# Mutating an antibody Fv against a DUF3016 domain-containing protein

The target is a DUF3016 domain-containing protein from Inhella: MNRSIQFALAAALSAVALQGHAAADAKVRVQFAGDLANYADLGEYADDRDDNVAALRAVFEGLGARLPAGYSLDVSVVDVNLAGELEWVRSASRRLRVMRDVGWPMIEMRYTLKSGDRVLREGQERVSDMGYLMSRPMAADFQRLAYEERMLQGWLKGLLASR

The starting Fv, with its heavy chain (HC) and light chain (LC) each numbered sequentially: VH: QVQLVQSGAEVKKPGSSVKVSCKASGYSFTNQDYHWVRQAPGQGLEWMGWIQTGIDMTQYNEKFKGRVTITADKSTSTAYMELSSLRSEDTAVYYCARGYDAFDYWGQGTTVTVSS VL: DIQMTQSPSSLSASVGDRVTITCKASQNIYSSLAWYQQKPGKAPKSLISSASSLQSGVPSRFSGSGSGTDFTLTISSLQPEDFATYFCQQTKRLPDTFGQGTKVEIK

Predicted structure:
């Protein structure tokens, strides 16, 4: 595990941990490793990549509502391919993200699932949803990163399944 | 105050199954981690598996190769461990236990004897 | 799986003696180690959690120390009720694993 990840997470949560080191630490902690420009598709410009990281962080943190009390999930993202592809759209005179069958979302990450300090599961996975367009259209046009959120919720459901 | 009471001793033939119960009282049964541990005569302790009673998440020691099944019944505050395809080396005392950093609460144990 | 090696396997001691039992993990478990006392025909009783935290109701003559891979349970002045078998347990990673035990007998 990267020591800088652990140090940064501990520092960021100092105010939250003022009441002790009980299982009340943040349920999901995520960091994005390496140079974001080297990710497969996280956006064309640095500002876009920063905005997408902030949105993905919110998606990961929202997974916390699906964890039992006392459980936590640490995630180190190492690559992202957002759903869709950036394409020039003549009517908009700009590049837009267009959803196509071959543009499925993918996130590669290392993870550790814990109950308190006990490690229950850990690993590295490339999580993807090749059939992301097979479902009924959700409010995807109206919700940022809805395809990535659905993909990660399904992944977490599998992670919490009996083995 | 928390008390774990297990079902009584069992004598089984090889190839059969045994299902041991563990009834909790004194505190809430749900959203707790219940573990199963066995101890063969004159031997140490061996972890078998566990259940998180909030979402029925289970995990088993691979040593048992799918022979162990752990369940819970929230309406009776009772956890169960079933061990199938019994062998003579499964003769042991089977304990249920609750806890995180250490198992603070243990059942009294259930002796299972598998005689060939 | 993390292997726990406990020593000695048995020892003989007199009331009042200082007793030391050691436990070694095959990999770093930080402080995720518990100690148990077990008397014949009874379930184990927890003594120490998190390497050094004394459980409620456990006499202060019991203490635990260590971190990483090497851990020690100490009984500062052995009493008649302390003759039992003692086990360590790692609680860092599933499957939990236990030491083989140390039997403490009266000399």
């Amino acid at each position: 595990m990267n020591r800088s990840i652990q140090f940064a997470l501990a520092a960021a949560l100092s105010a939250v941990a003022l009441q002790g080191h009980a299982a009340a630490d943040a349920k999901v902690r995520v960091q994005f490793a390496g140079d974001l420009a080297n990710y497969a598709d996280l956006g064309e410009y640095a500002d876009d990549r920063d905005d997408n990281v902030a949105a993905l962080r919110a998606v990961f943190e929202g997974l916390g509502a699906r964890l039992p009390a006392g459980y936590s999930l640490d995630v180190s993202v190492v690559d992202v391919n957002l759903a869709g592809e950036l394409e020039w759209v003549r009517s908009a005179s700009r590049r837009l993200r267009v959803m196509r069958d071959v543009g499925w979302p993918m996130i590669e990450m290392r993870y550790t699932l814990k109950s308190g300090d006990r490690v229950l599961r850990e690993g590295q996975e490339r999580v993807s949803d090749m059939g992301y367009l097979m479902s009924r259209p959700m409010a995807a046009d109206f919700q940022r990163l809805a395809y990535e959120e659905r993909m990660l919720q399904g992944w977490l459901k599998g992670l919490l399944a009996s083995r | 105050q928390v008390q774990l009471v297990q079902s009584g001793a069992e004598v089984k033939k090889p190839g059969s199954s045994v299902k041991v119960s563990c009834k909790a009282s004194g505190y809430s049964f749900t959203n707790q981690d219940y573990h199963w541990v066995r101890q063969a005569p004159g031997q140490g302790l061996e972890w078998m598996g566990w259940i998180q009673t909030g979402i029925d998440m289970t995990q088993y020691n691979e040593k048992f190769k799918g022979r162990v099944t752990i369940t819970a019944d929230k309406s009776t505050s009772t956890a169960y461990m079933e061990l199938s395809s019994l062998r003579s080396e499964d003769t042991a005392v089977y304990y249920c236990a609750r806890g995180y950093d250490a198992f603070d609460y243990w059942g009294q144990g259930t002796t299972v004897t598998v005689s060939s | 799986d993390i292997q726990m090696t406990q020593s000695p396997s048995s020892l003989s001691a007199s009331v009042g003696d200082r007793v030391t039992i050691t436990c070694k993990a095959s990999q770093n478990i930080y402080s995720s180690l518990a100690w148990y006392q077990q008397k014949p025909g009874k379930a184990p009783k927890s003594l120490i959690s998190s390497a050094s935290s004394l459980q409620s109701g456990v006499p202060s003559r019991f203490s635990g120390s260590g971190s990483g891979t090497d851990f020690t349970l100490t009984i500062s002045s052995l009493q008649p009720e302390d003759f039992a078998t003692y086990f360590c347990q790692q609680t860092k990673r599933l499957p939990d694993t236990f030491g083989q035990g140390t039997k403490v007998e009266i000399k």

All structures and binding outcomes here come from prediction rather than measurement.

## Round 1: HC N31T, HC W50Y and LC D96T

The binder bearing these mutations is predicted to stick less well than the starting design, which remains the current lead. Originally, HC W50 rests against target L120, LC D96 forms a salt bridge with target R118, and HC N31 has no steady partner. The variant cannot be placed reliably, but neutral threonine cannot keep that salt bridge, one plausible cost.

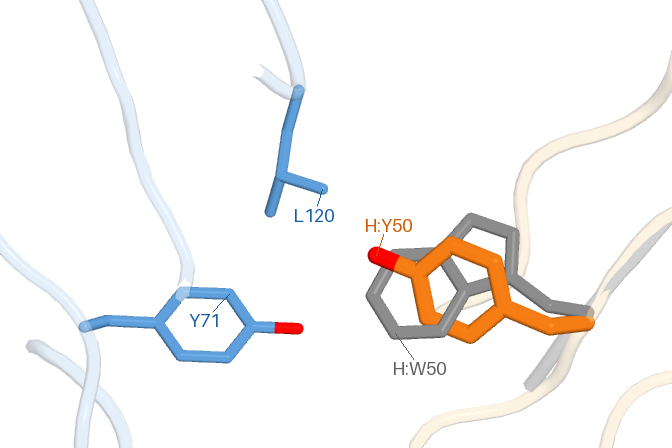
HC W50Y overlaid on the earlier pose near target Y71 and L120, with the old side chain gray, the new one orange and target residues blue. Here and below, any dashes link polar atoms that lie close in one sampled model; a bond that most other predictions lack is treated as absent in the text.

## Round 2: HC G54S and HC M57F

This pair seems to hurt predicted binding. In the current lead, HC M57 lies against target L160, while HC G54 makes no lasting contact. Serine restricts the backbone more than glycine, and phenylalanine is stiffer than methionine, but without a trustworthy pose neither can be blamed.

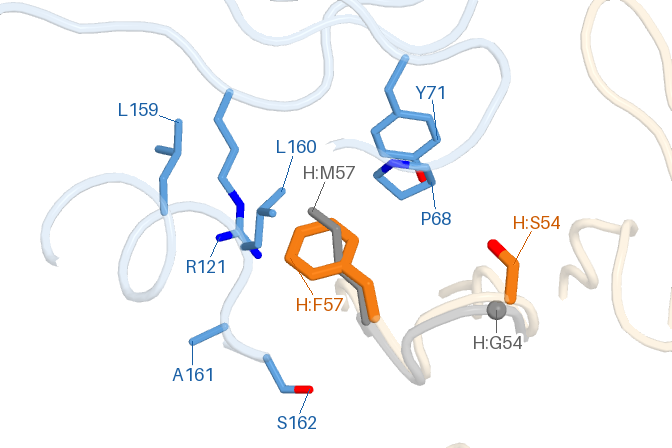
HC M57F and G54S overlaid on the earlier pose near target P68, Y71 and L160.

## Round 3: HC N31D and LC T91V

This variant gives a predicted loss of affinity. Neither original residue does much at the interface: HC N31 lacks a stable contact, and LC T91 only grazes target R118. The variant's placement is uncertain, and these sparse contacts do not explain the loss.

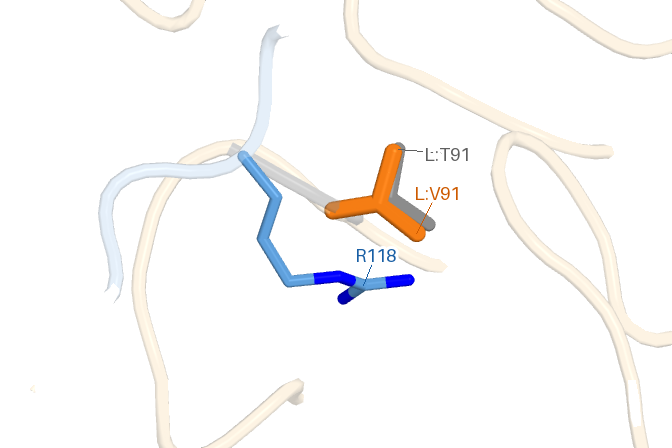
LC T91V overlaid on the earlier pose beside target R118.

## Round 4: HC Q52I, HC T58S and LC D96Y

With these mutations, the binder is expected to hold the target less well than the current lead. Beforehand, HC Q52 sits against target P68 and Y71, HC T58 hydrogen-bonds with target S162 and R163, and LC D96 pairs with target R118. No dependable pose emerges. Removing the LC D96 charge is again a suspect, although its effect is not isolated.

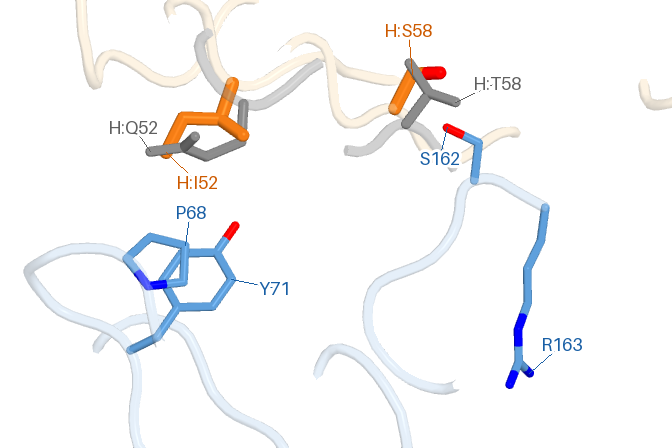
HC Q52I and T58S overlaid on the earlier pose near target P68, Y71, S162 and R163.

## Round 5: HC N31L and HC F103P

These mutations appear to weaken modelled binding. HC N31 has no regular partner, and HC F103 only brushes target R118. Proline might distort CDR-H3 by constraining its backbone, but there is no reliable complex to check that against.

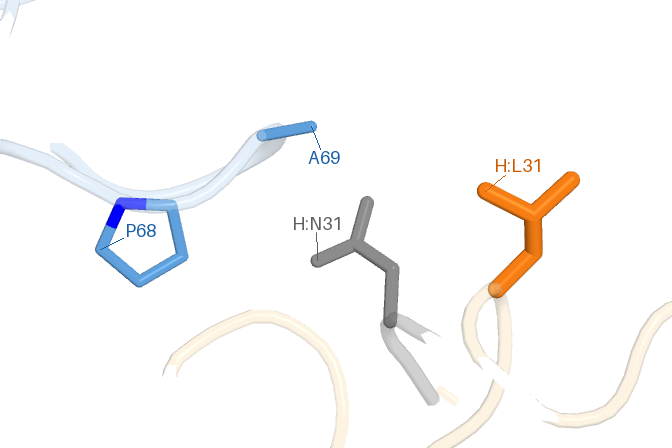
HC N31L overlaid on the earlier pose near target P68 and A69.

## Round 6: HC Q52N and LC T91V

This variant brings a predicted affinity gain and becomes the current lead. The shorter HC N52 still meets target P68 and Y71, while LC V91 now packs against target R118. Elsewhere, HC D33 gains packing and a hydrogen bond with target Y71, and LC K92 loses its hydrogen bond to the target D117 backbone.

Shortening HC 52 may let HC D33 approach the tyrosine. Neither mutation is tested alone, however, and LC T91V also belongs to the losing pair in round 3.

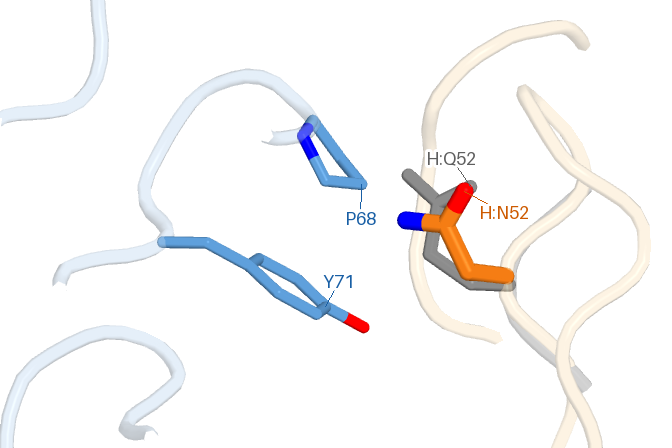
HC Q52N beside target P68 and Y71.

## Round 7: HC D33K

The binder bearing HC D33K is predicted to stick far worse than the current lead. HC D33 hydrogen-bonds with target Y71 and S115, whose hydroxyls suit a short acceptor. Lysine is longer, positive and unable to accept those bonds. That probably explains the loss, though the variant has no convincing pose.

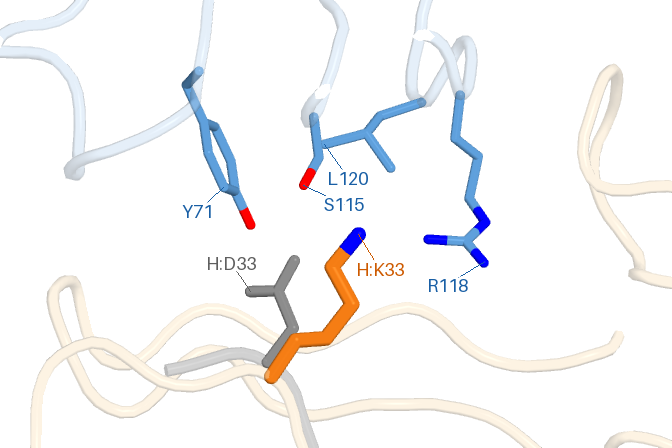
HC D33K overlaid on the earlier pose near target Y71, S115 and R118.

## Round 8: HC G54S, HC M57F and HC Y100D

This trio seems to hurt computed binding. HC S54 skims target P68, and HC F57 keeps target L160 while trading R121 for Y71 and L113. HC D100 retains a backbone hydrogen bond to target R118 but loses tyrosine's contacts with target A69 and G70.

HC Q59 and LC K92 gain hydrogen bonds to the target backbone, but HC D33 lets go of target Y71 and S115, which may outweigh those additions.

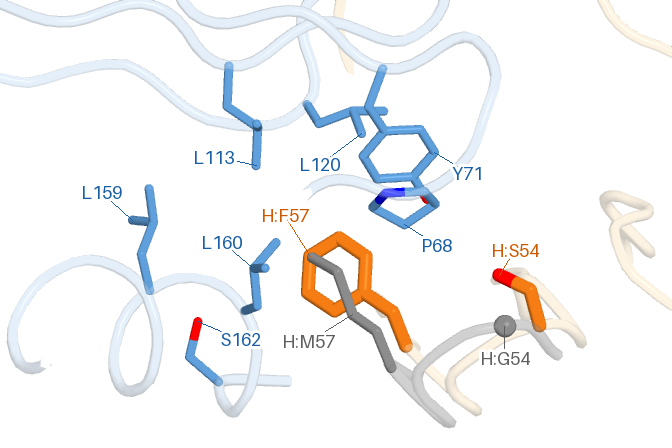
HC M57F and G54S near target P68, Y71, L113 and L160.

## Round 9: HC W50I

This variant yields a large predicted affinity gain, so HC W50I joins HC N52 and LC V91 in the current lead. Tryptophan packs against target L120, whereas isoleucine hardly reaches it. Meanwhile, HC Q59 gains a hydrogen bond to the target L120 backbone, and HC Y60 settles against target R163. Removing the bulky ring plausibly lets neighbouring residues seat better: a side chain can touch the target and still be in the way.

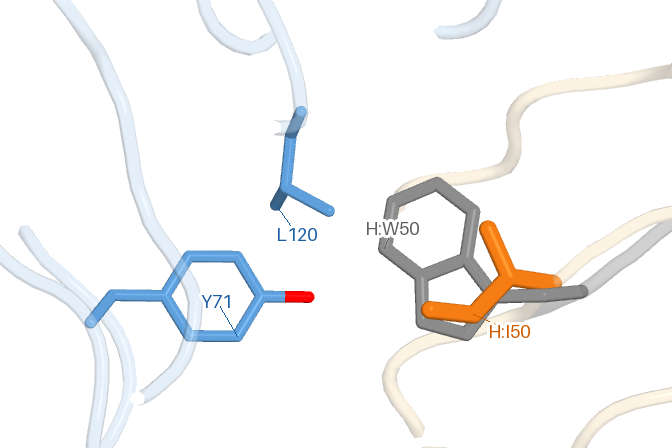
HC W50I near target Y71 and L120.

## Round 10: HC D56T, HC M57F and LC R93D

The binder carrying these changes is expected to stick far less well than the current lead. LC R93 lies along target V119 and forms a salt bridge with target E122; aspartate loses the bridge and most of the packing. HC F57 exchanges target Y71 for L120. HC T56 loses the backbone hydrogen bond to target S162, and HC T58 loses its own to target S162 and R163. Reversing a charge opposite a glutamate is a likely contributor.

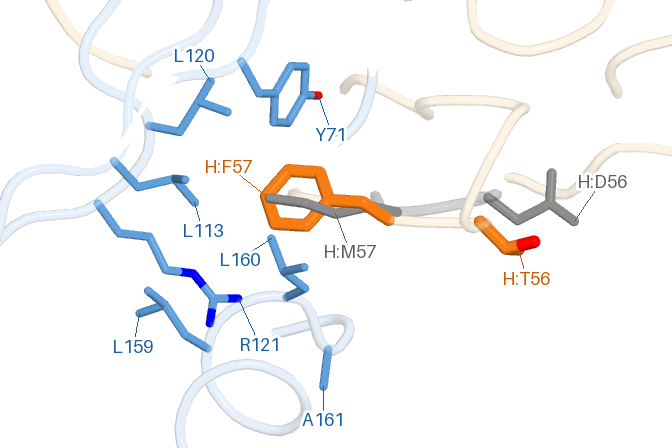
HC M57F and D56T near target L120, R121 and L160.

## Round 11: HC M57F

Alone, HC M57F seems neutral for predicted binding and is not kept. Methionine contacts target Y71, R121 and L160, while the ring reaches target Y71, L113, L120 and L160. This more hydrophobic packing may be offset by the backbone hydrogen bonds that HC D56 and T58 lose. The result suggests that round 10's drop involves HC D56T, LC R93D or both.

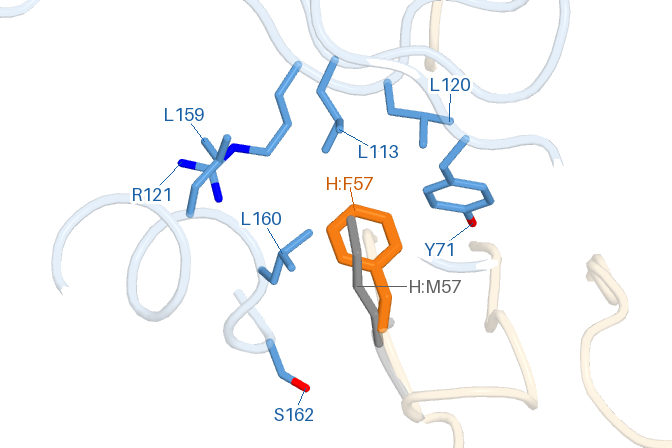
HC M57F among target Y71, L113, L120 and L160.

## Round 12: HC Y100R, HC F103L and LC D96G

This variant shows a large predicted affinity loss. The original residues all meet target R118: HC Y100 through its backbone, HC F103 glancingly and LC D96 through a salt bridge. The new binding geometry is unresolved, but removing an acid and adding a positive charge near an arginine is probably unfavorable.

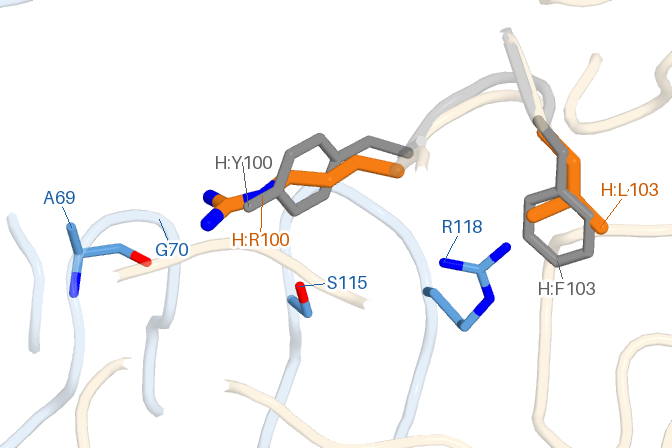
HC Y100R and F103L overlaid on the earlier pose near target A69, G70, S115 and R118.

## Round 13: LC S31N

The binder bearing LC S31N is predicted to stick about as well as the current lead, which stays unchanged. Neither side chain engages the target steadily, consistent with that result. HC D101 comes close to the like-charged target D117, without an evident net cost.

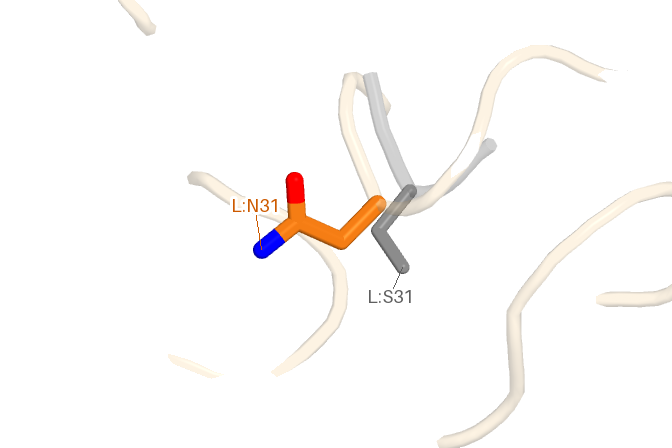
LC S31N, with no target residue close enough to draw.

## Round 14: HC M57F, HC Q59L and HC Y100D

This combination seems to help predicted binding, and all three mutations enter the current lead. HC F57 keeps target Y71 and L160, leaves R121, and adds L113 and A161. HC L59 replaces glutamine's hydrogen bonds to target L120 and R121 with packing against L120, R121 and R163. HC D100 preserves the backbone bond to target R118.

HC T58 loses a backbone bond to target R121 but, unlike in round 11, keeps those to S162 and R163. Leucine may help accommodate the ring, though its effect cannot be separated from that of HC Y100D.

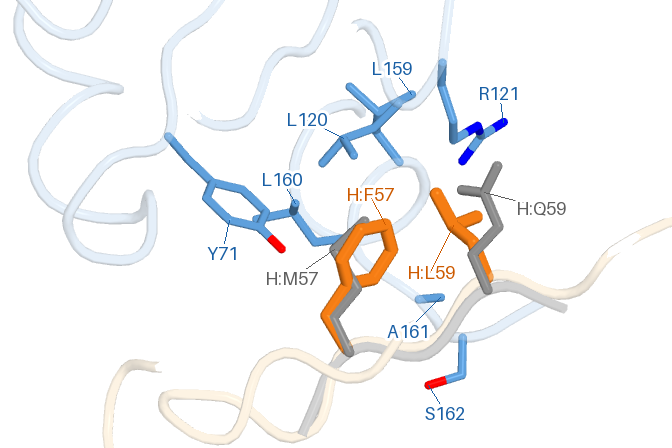
HC M57F and Q59L near target Y71, L120, R121, L160 and A161.

## Round 15: LC L94Q

This variant produces a large predicted affinity loss and is dropped. LC L94 nestles against target R118 and L120. Glutamine keeps the L120 contact and the backbone bond with target V119, and even adds a hydrogen bond to the target L120 backbone. However, it loses the R118 packing, and HC F57 slips off target A161. The new bond probably cannot repay the cost of putting a polar amide in leucine's place.

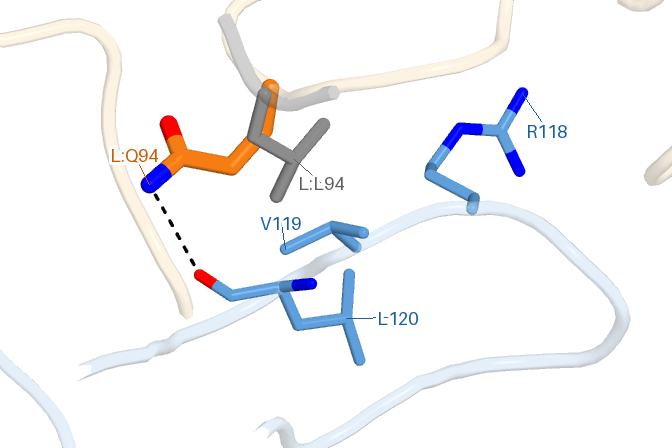
LC L94Q beside target R118, V119 and L120.

## The resulting design and what the target wants

The best design comes from round 14 and is predicted to bind far better than the start. It carries HC W50I, Q52N, M57F, Q59L and Y100D, plus LC T91V.

Its sequence is: VH: QVQLVQSGAEVKKPGSSVKVSCKASGYSFTNQDYHWVRQAPGQGLEWMGIINTGIDFTLYNEKFKGRVTITADKSTSTAYMELSSLRSEDTAVYYCARGDDAFDYWGQGTTVTVSS VL: DIQMTQSPSSLSASVGDRVTITCKASQNIYSSLAWYQQKPGKAPKSLISSASSLQSGVPSRFSGSGSGTDFTLTISSLQPEDFATYFCQQVKRLPDTFGQGTKVEIK

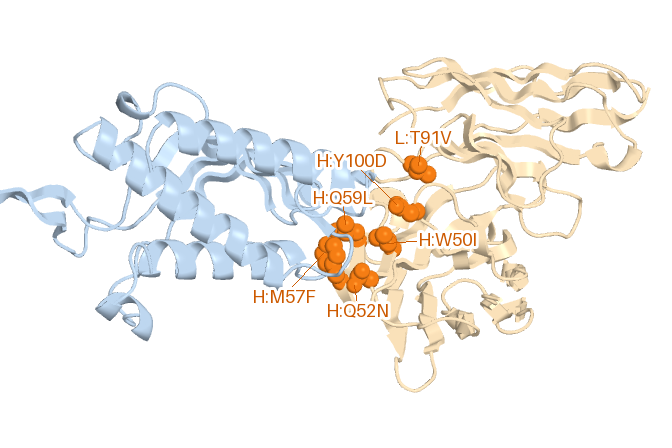
The whole final complex, with the target pale blue, the binder pale orange and side chains that differ from the start as orange spheres.

The predictions favor an interface carried mainly by CDR-H2 and CDR-L3, supported by a short hydrogen-bond acceptor, HC D33, facing target Y71 and S115. In CDR-H2, they prefer isoleucine to tryptophan at HC 50, with HC N52 and I55 covering target P68. HC F57 suits the hydrophobic patch of target Y71, L113 and L160, but features in a gain only alongside HC L59 and D100, with HC D56 and T58 still bonded to the target's tail.

In CDR-L3, the predictions favor nonpolar LC L94 against target R118 and L120. They also appear to favor complementary charges, LC R93 for target E122 and LC D96 for target R118, although neither is tested alone. They argue against lysine at HC 33, a polar residue at LC 94 and breaking those salt bridges.